# An antibody Fv against a Streptomyces monooxygenase

The starting design is an antibody Fv that sits across a strand, a loop and neighbouring helices of an antibiotic biosynthesis monooxygenase from Streptomyces. Every structure here is computed, and every rise, fall or tie is an estimate rather than a measurement.

Target: MPVVVATVRTKPGRREDVLAAFRRHTPAVHAEPGCLLYAVHSGEDRVTVIENWADQASLDAHSAGPALEAIGAEIAEALAAPVDVAVLQPVPAGEPGKDRLPQT

Starting design: VH: QVQLVQSGAEVKKPGASVKVSCKASGYTNLAYYINWVRQAPGQGLEWMGEILIFSSYAYYDEKFQGRVTMTRDTSISTAYMELSRLRSDDTAVYYCARSELWYPIGLAYWGQGTTVTVSS VL: DIQMTQSPSFLSASVGDRVTITCRASQSISDYLAWYQQKPEKAPKRLIYKASSLDSGVPSRFSGSGSGTEFTLTISSLQPEDFATYYCQQDLLKSRTFGQGTKLEIK

In silico complex, binder last:
């Protein structure tokens, strides 16, 4: 179950435009098969999405999907740098339930 | 410092396949494409397709659809292009080149090229 | 697919000349255009991206302009090391098509 951390660095004054694009399309991403989590977070001059997908096939379909394409088209001019994406695997350890992403 | 290092020259007969590798170094972000571009002797640059590294989504130019397969292995930072049913007019230098997801800055980094010669 | 047409296909000029190469797209590509320089037996090198942004380490004698369907690459004072083939490439739609190239030779 791959975990994705994607960080978008925003141009000065453009963070809210990026957040608006994610707000518009996040419902469509949540409806995609295998989307376990798609959680948008804001920080100083950045927007970070924490994602969890059922399998690689679900992530592949998402990466080719219309919702992600629309987000990319809407935010391209607001980016200060290339997007940073890490694809991660969970490492189970310690108390069950504290070593994995929340599902709510 | 991003570097792209390609596999060595290949000589093939018509009807065979070739698989060219492109190893990336100096990089940990996965939000990029590896593009494949070829150049026949004395000719211009021809875009063949691209693969998105953090997934396995690939897009092929129509001219190569059905003959080309682009893959990647993120554990060794390597992308591959396989071209099947080779013809003499597939003789070319094959380049890999990197572009960025959603950040339209063209092809910033290029491999050194791999010469593929197809002859009987 | 978007067709990219360069003109001229071949150009001969002297050191010190101002050189202009034109690239036309078959439909609007906004400013999603890159320029590359390729010397014999070498990989292409990006000079310009987003129509007018000069890549790091590229001499200031190189400049790019245009948007929509018409774009130019200008070398303000040609140097001996500028002998090369130049390509434009659109970066809006897949396939990411190249122009046919402009071969620049020094007289």
């Amino acid at each position: 179950m791959p975990v994705v951390v994607a960080t978008v660095r925003t141009k000065p004054g453009r963070r809210e435009d990026v957040l608006a694009a994610f707000r518009r399309h996040t419902p469509a991403v949540h409806a995609e098969p295998g989307c376990l989590l798609y959680a948008v977070h804001s920080g100083e001059d950045r927007v970070t999405v924490i994602e969890n997908w059922a399998d690689q096939a679900s992530l592949d379909a998402h990466s080719a999907g219309p919702a992600l394409e629309a987000i990319g088209a809407e935010i391209a001019e607001a980016l200060a740098a290339p997007v940073d994406v890490a694809v991660l695997q969970p490492v189970p350890a310690g108390e069950p339930g504290k070593d994995r992403l929340p599902q709510t | 410092q991003v570097q792209l290092v390609q596999s060595g020259a290949e000589v093939k007969k018509p009807g065979a396949s070739v698989k060219v590798s492109c190893k990336a170094s100096g990089y940990t972000n996965l939000a990029y494409y590896i593009n494949w571009v070829r150049q026949a002797p004395g000719q211009g640059l021809e875009w063949m397709g691209e693969i998105l590294i953090f997934s396995s989504y690939a897009y092929y130019d129509e001219k190569f659809q059905g003959r080309v397969t682009m893959t990647r292995d993120t554990s060794i930072s390597t992308a591959y292009m396989e071209l099947s049913r080779l013809r003499s007019d597939d003789t070319a230098v094959y380049y890999c080149a990197r572009s960025e997801l959603w950040y339209p800055i063209g092809l910033a980094y290029w491999g050194q090229g791999t010469t593929v010669t197809v002859s009987s | 697919d978007i067709q990219m047409t360069q003109s001229p296909s071949f150009l001969s000029a002297s050191v010190g000349d101002r050189v202009t190469i034109t690239c036309r797209a078959s439909q609007s590509i906004s400013d999603y255009l890159a320029w590359y320089q390729q010397k014999p037996e070498k990989a292409p090198k990006r000079l310009i991206y987003k129509a007018s942004s000069l890549d790091s380490g590229v001499p200031s004698r190189f400049s790019g302009s245009g948007s929509g369907t018409e774009f130019t690459l200008t070398i303000s004072s040609l140097q001996p090391e500028d002998f090369a083939t130049y390509y434009c490439q659109q970066d809006l739609l897949k396939s990411r098509t190249f122009g046919q190239g402009t071969k620049l030779e020094i007289k």

Numbering is sequential along each chain. Heavy-chain CDR-H1 lies along target Val83 to Val87, and CDR-H2 reaches the helix carrying target Asp60. In CDR-H3, Trp102 rests among hydrophobic side chains, while Tyr103 covers the target loop from Leu79 to Pro82. Light-chain Asp31, Tyr32 and Lys50 surround target Glu77.

## Around CDR-H2 and CDR-H3

The first variant changes heavy-chain Phe54 to Met and Glu100 to Tyr. The phenylalanine touches target Leu59, Ser63, Val85 and Val87, and the glutamate touches target Pro82. Predicted affinity falls, so the start remains the working design. No reliable pose emerges, and the two effects cannot be separated.

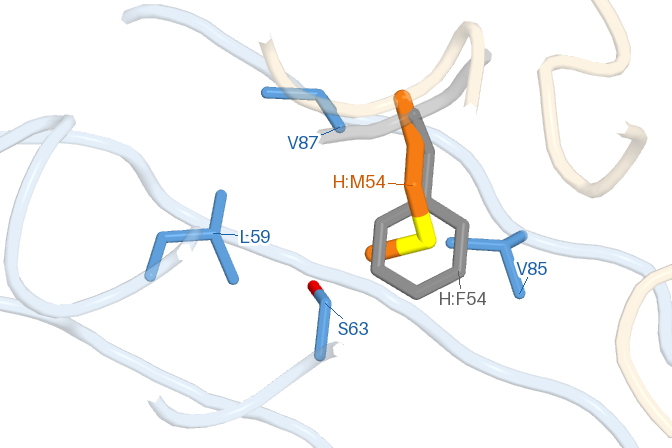
Heavy-chain Phe54 (gray) to Met (orange), with target Leu59, Ser63, Val85 and Val87 in blue. Here and below, any dashes link polar atoms that lie close in one sampled model; the text counts only contacts that most of the models share.

Next, heavy-chain Tyr57 to Ile is paired with Leu101 to Glu. The tyrosine rests on target Ala64, and the leucine grazes target Val83. Predicted affinity falls sharply, and the pose is uncertain. Losing a ring or putting charge beside a valine could each be costly.

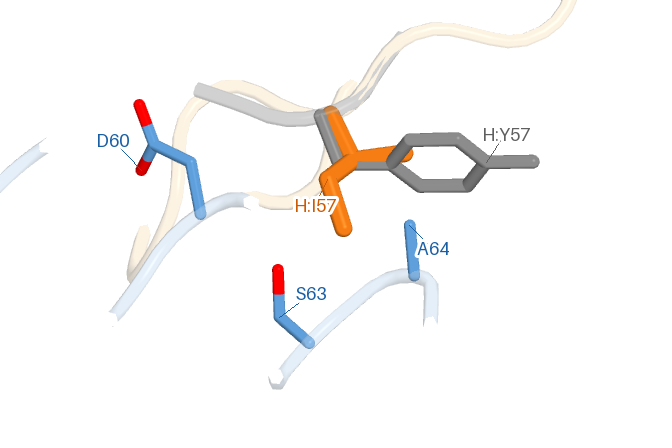
Heavy-chain Tyr57 to Ile, overlaid on the earlier pose near target Asp60, Ser63 and Ala64.

Heavy-chain Ser55 to His comes with light-chain Tyr32 to Glu. The serine touches target Asp60 and hydrogen-bonds to Ser63, while the tyrosine bonds to target Glu77. The result is a large fall in predicted affinity. With no dependable pose, crowding by histidine and repulsion between glutamates remain guesses.

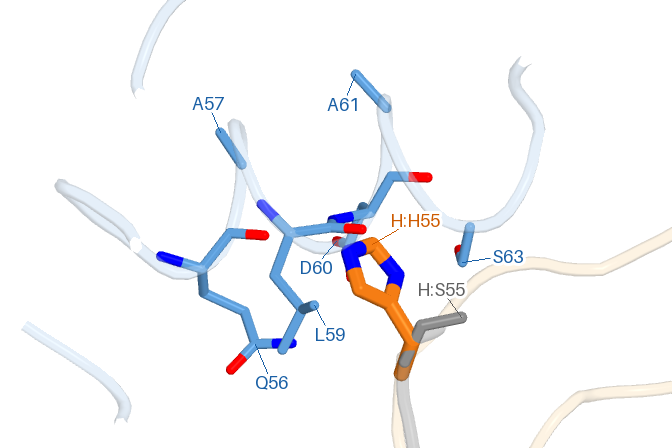
Heavy-chain Ser55 to His, overlaid on the earlier pose near target Asp60 and Ser63.

Heavy-chain Glu100 to Gly, alone, removes the side chain lying against target Pro82. Predicted affinity falls. The variant cannot be placed reliably, but lost packing or a looser loop would fit.

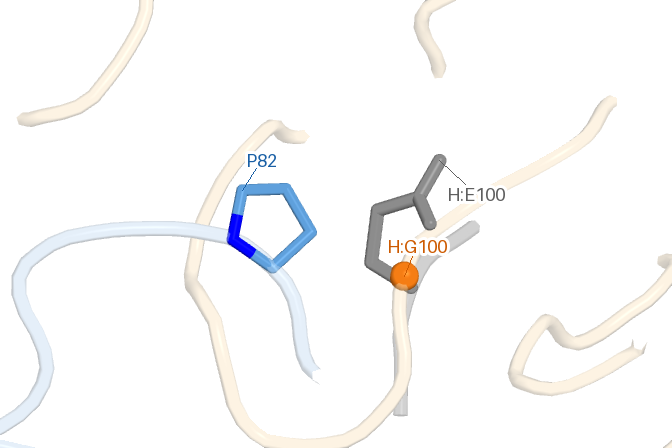
Heavy-chain Glu100 to Gly beside target Pro82.

Heavy-chain Ser56 to Gly alters a residue that hydrogen-bonds to target Asp60 through both backbone and side chain. Predicted affinity falls steeply, leaving no clear pose. The hydroxyl is probably an important partner for the carboxylate, though glycine's flexibility may also matter.

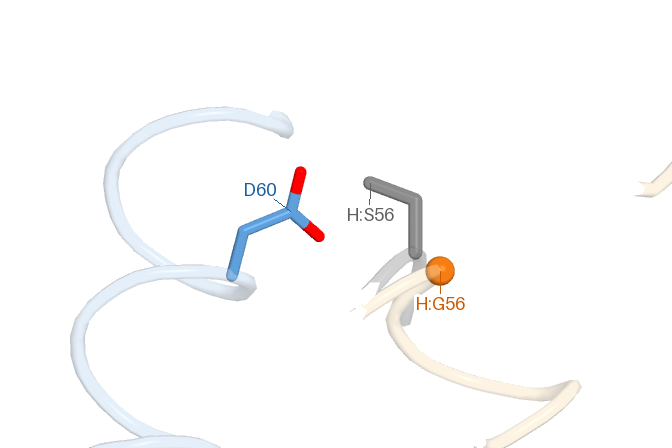
Heavy-chain Ser56 to Gly, overlaid on the earlier pose near target Asp60.

Heavy-chain Tyr57 to Pro and Tyr103 to Phe change the residues covering target Ala64 and the Leu79 to Pro82 loop, respectively. Together they bring a fall in predicted affinity. The geometry is unresolved, so proline's backbone constraint and the missing hydroxyl are both candidates.

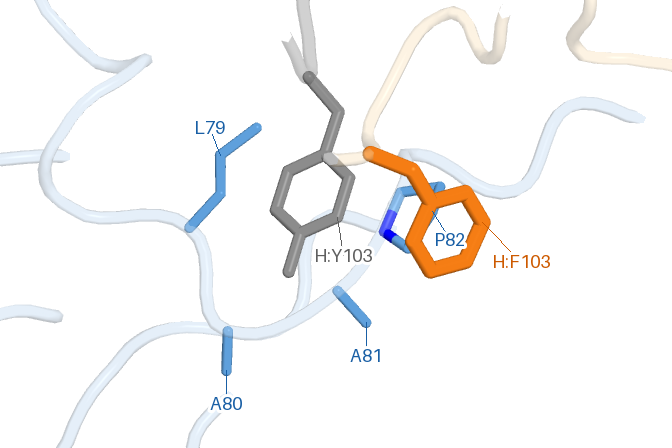
Heavy-chain Tyr103 to Phe, overlaid on the earlier pose near target Leu79 to Pro82.

## Beside the target's helices

Light-chain Tyr32 to Lys replaces a hydrogen-bond partner of target Glu77. Predicted affinity holds about level. Lysine forms a salt bridge with the same glutamate, apparently an even trade, and the working design keeps tyrosine.

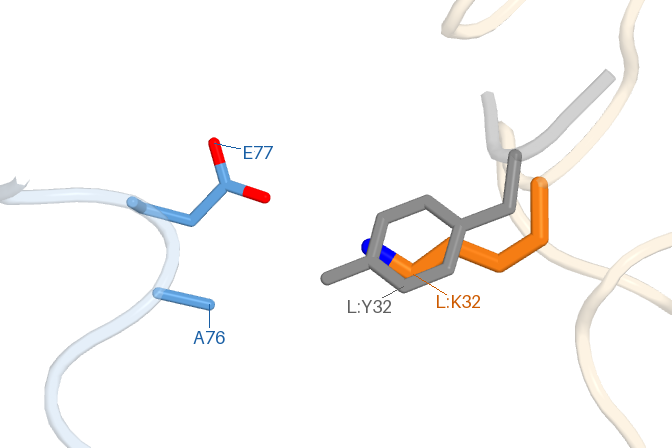
Light-chain Tyr32 to Lys beside target Ala76 and Glu77.

Heavy-chain Leu52 to Ile reshapes a side chain that only brushes target Ser63. There is little change in predicted affinity, and leucine stays. Isoleucine sits closer against that serine and heavy-chain Ala31 reaches target Asp84, but heavy-chain Tyr103 leaves target Ala80. These shifts may cancel.

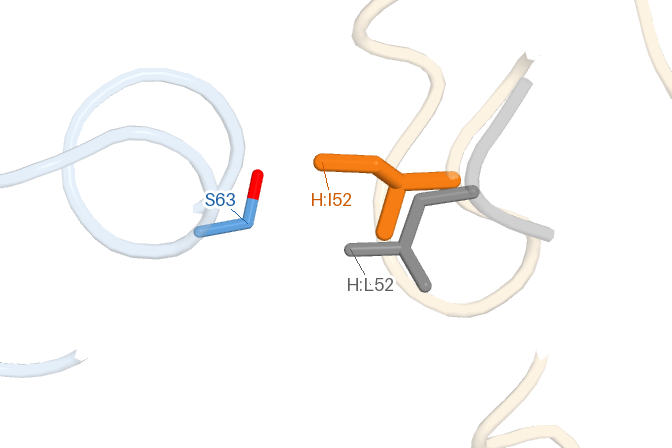
Heavy-chain Leu52 to Ile beside target Ser63.

## The target's strand and adjoining loop

Heavy-chain Asn29 to His is combined with Glu100 to Tyr. The asparagine hydrogen-bonds to the backbone of target Val83 and Val85 and touches Asp84, while the glutamate meets target Pro82. Predicted affinity rises, and this becomes the working design.

Heavy-chain His29 and Ala31 now bond backbone to backbone with target Val85 and Val83, respectively. Heavy-chain Leu30 leaves target Val85 and Val87 for Asp84, which also gains a hydrogen bond from heavy-chain Tyr27. Heavy-chain Tyr100 lies against target Pro82. The shifted backbone pairing may help, as may a ring against proline, but neither replacement can take sole credit.

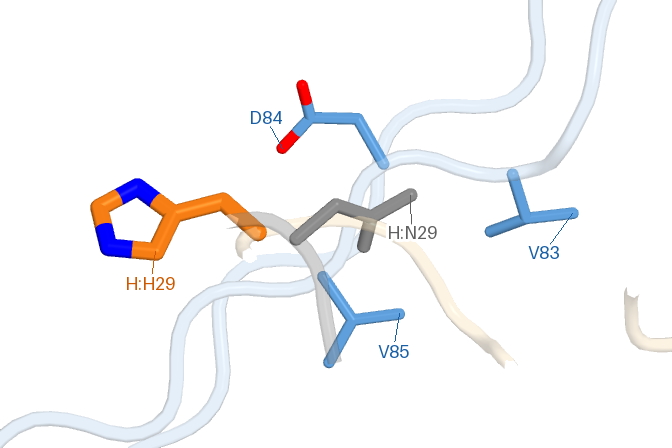
Heavy-chain Asn29 to His beside target Val83, Asp84 and Val85.

Heavy-chain Tyr100 to Gly takes that ring off target Pro82. Predicted affinity falls a long way, with no trustworthy pose. Glycine has now trailed both glutamate and tyrosine, suggesting that a side chain here supports packing or loop shape.

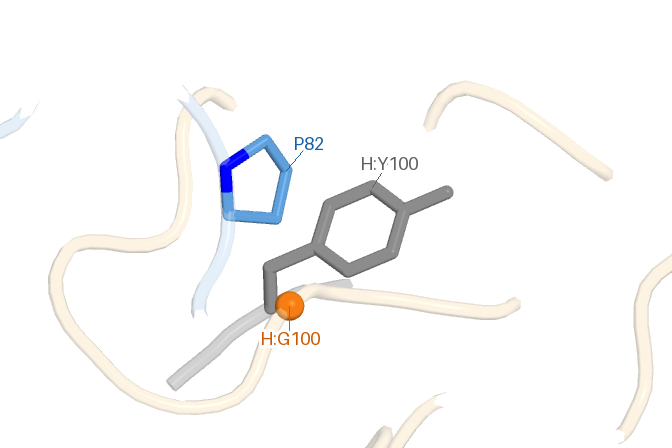
Heavy-chain Tyr100 to Gly, overlaid on the earlier pose near target Pro82.

Heavy-chain Tyr27 to Leu removes the hydrogen bond to target Asp84. Predicted affinity rises, and the replacement is kept. Leucine makes no lasting contact with the target, so the contacts do not explain the gain.

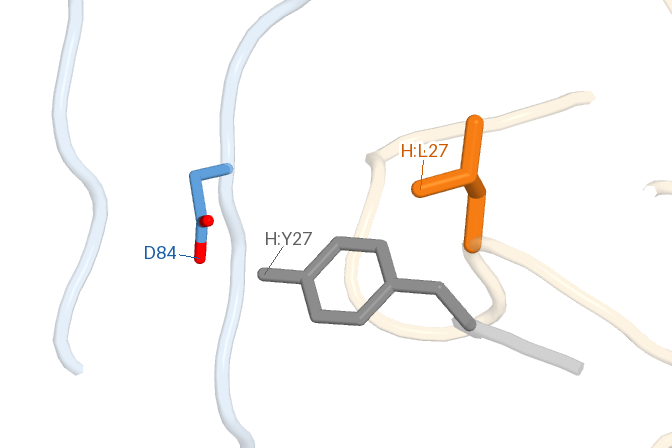
Heavy-chain Tyr27 to Leu near target Asp84.

Heavy-chain His29 to Phe accompanies Tyr103 to Ser. The histidine touches target Asp84 and pairs with the Val85 backbone. The tyrosine covers target Leu79 to Pro82 and by now also hydrogen-bonds to the Ala80 backbone. A steep fall in predicted affinity follows. The pose is unclear, and either replacement could be responsible.

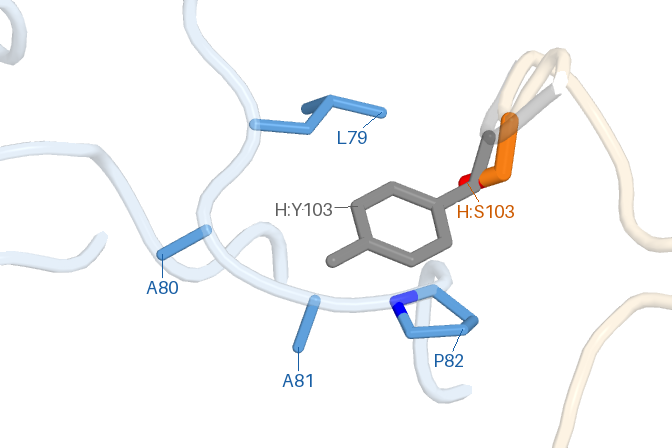
Heavy-chain Tyr103 to Ser beside target Leu79 to Pro82.

Another variant combines heavy-chain Tyr103 to Ser with Tyr57 to Arg, changing the contacts with that loop and with target Ala64. Again predicted affinity falls sharply, without a settled pose. Serine may be too small to cover the loop, although the arginine could contribute too.

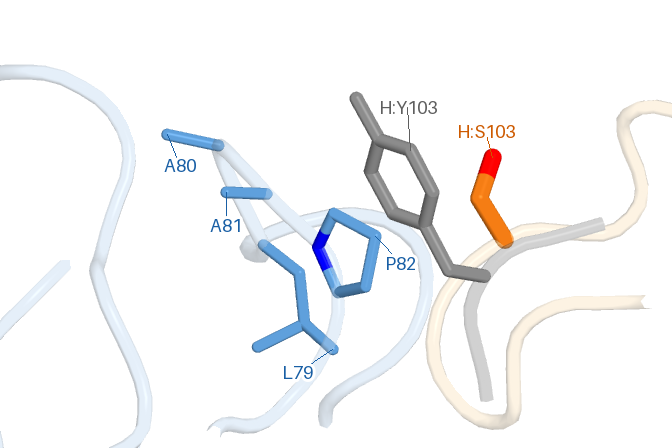
Heavy-chain Tyr103 to Ser, overlaid on the earlier pose near target Leu79 to Pro82.

Heavy-chain Leu30 to Asp is tried with Phe54 to Tyr. The leucine currently touches target Pro82 and Asp84, and the phenylalanine touches target Val85 and Val87. Predicted affinity falls markedly. Tyrosine keeps both valine contacts, while the new aspartate sits near target Asp84. Charge repulsion is a likely cause, though the added hydroxyl cannot be ruled out.

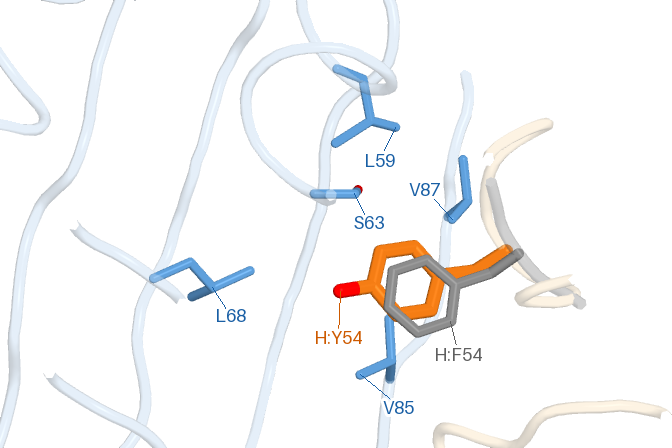
Heavy-chain Phe54 to Tyr among target Leu59, Ser63, Leu68, Val85 and Val87.

## CDR-L3 and the heavy-chain loops

Light-chain Asp91 to Tyr changes a residue with no persistent target contact. Predicted affinity rises, and tyrosine joins the working design. It makes no stable contact either, but heavy-chain Trp102 now reaches target Phe22. The effect may be indirect, through the positioning of CDR-H3.

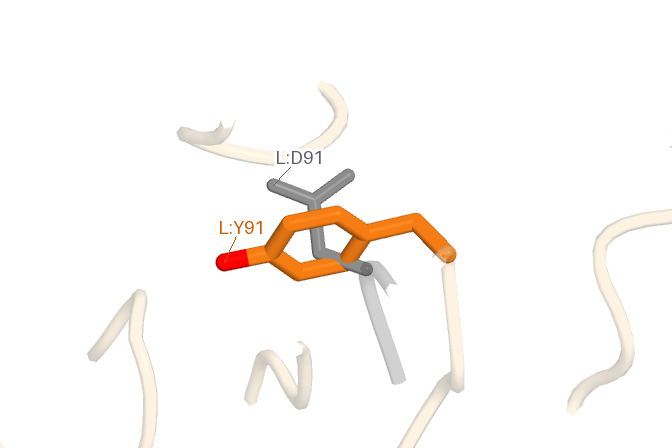
Light-chain Asp91 to Tyr, with no target residue close enough to draw.

Heavy-chain Leu30 to Ile moves the branch point of the side chain against target Pro82 and Asp84. The fall in predicted affinity is large. Isoleucine only skims target Pro82 and Val83. Heavy-chain His29 gains contact with target Ala86, but heavy-chain Trp102 loses target Phe22. Shape seems to matter here as well as hydrophobicity.

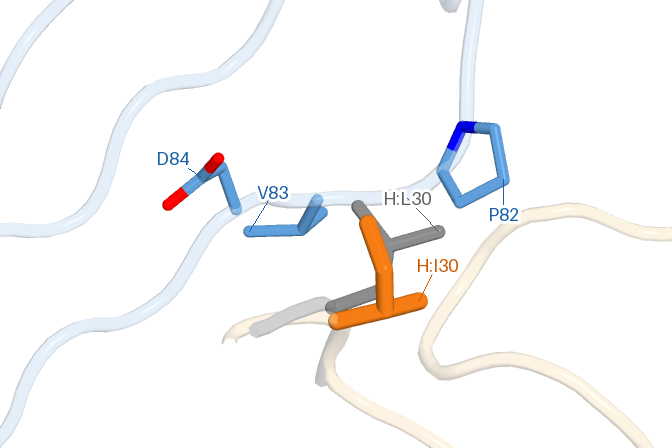
Heavy-chain Leu30 to Ile beside target Pro82, Val83 and Asp84.

Heavy-chain Ser56 to Asp and Tyr103 to Met replace the partners of target Asp60 and the Leu79 to Pro82 loop, respectively. Predicted affinity falls heavily, and no convincing pose appears. Aspartate could repel target Asp60, and methionine lacks tyrosine's ring and hydroxyl.

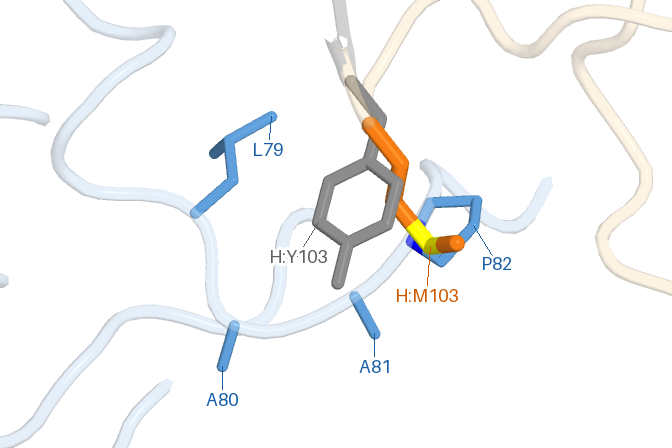
Heavy-chain Tyr103 to Met, overlaid on the earlier pose near target Leu79 to Pro82.

Heavy-chain His29 to Phe, now alone, changes the residue whose backbone pairs with target Val85. Predicted affinity falls sharply. The backbone bond survives, but heavy-chain Trp102 loses contact with target Phe22. The larger, nonpolar ring may shift how the antibody sits, though the local contacts do not show how.

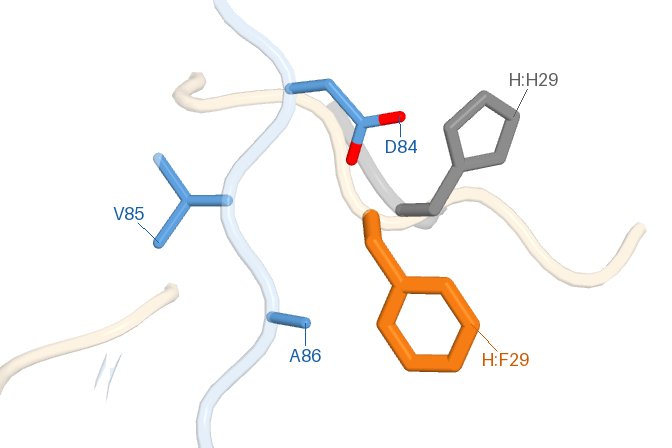
Heavy-chain His29 to Phe beside target Asp84, Val85 and Ala86.

## The whole interface

The best design carries heavy-chain Tyr27 to Leu, Asn29 to His and Glu100 to Tyr, plus light-chain Asp91 to Tyr. Its predicted affinity is far above that of the start, and its interface is modelled with confidence.

Final design: VH: QVQLVQSGAEVKKPGASVKVSCKASGLTHLAYYINWVRQAPGQGLEWMGEILIFSSYAYYDEKFQGRVTMTRDTSISTAYMELSRLRSDDTAVYYCARSYLWYPIGLAYWGQGTTVTVSS VL: DIQMTQSPSFLSASVGDRVTITCRASQSISDYLAWYQQKPEKAPKRLIYKASSLDSGVPSRFSGSGSGTEFTLTISSLQPEDFATYYCQQYLLKSRTFGQGTKLEIK

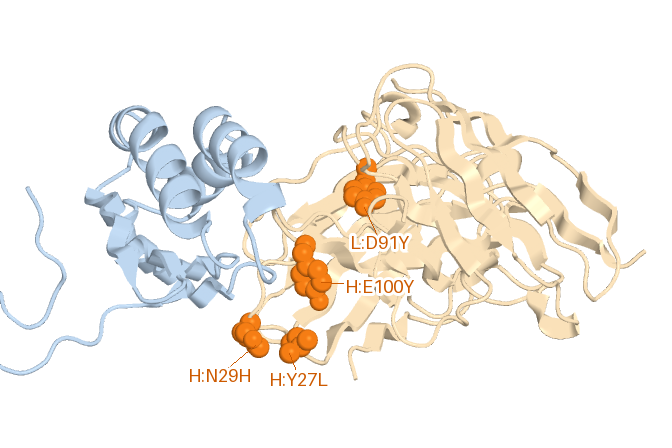
The final complex, with the target pale blue, the binder pale orange and the changed side chains as orange spheres.

Along the target's strand, the predictions favor backbone pairing from heavy-chain residues 29 and 31 to target Val85 and Val83. They prefer histidine to phenylalanine at heavy-chain position 29, and leucine to isoleucine at 30. They also favor a small hydrogen-bond donor, heavy-chain Ser56, against target Asp60, while target Glu77 accepts either tyrosine or lysine at light-chain position 32.

Heavy-chain aromatics supply much of the packing: Phe54 on target Val85 and Val87, Tyr57 on Ala64, Tyr100 on Pro82, Trp102 among Phe22, Leu68, Ile71 and Ile75, and Tyr103 across the loop. Of these positions, only 100 is changed alone and 102 is never changed, so the case for the other rings is less direct. Away from direct contact, the predictions favor heavy-chain Leu27 and light-chain Tyr91. They disfavor glycine at heavy-chain positions 56 and 100 and, on the evidence of paired replacements only, new negative charges facing target Asp60, Glu77 or Asp84.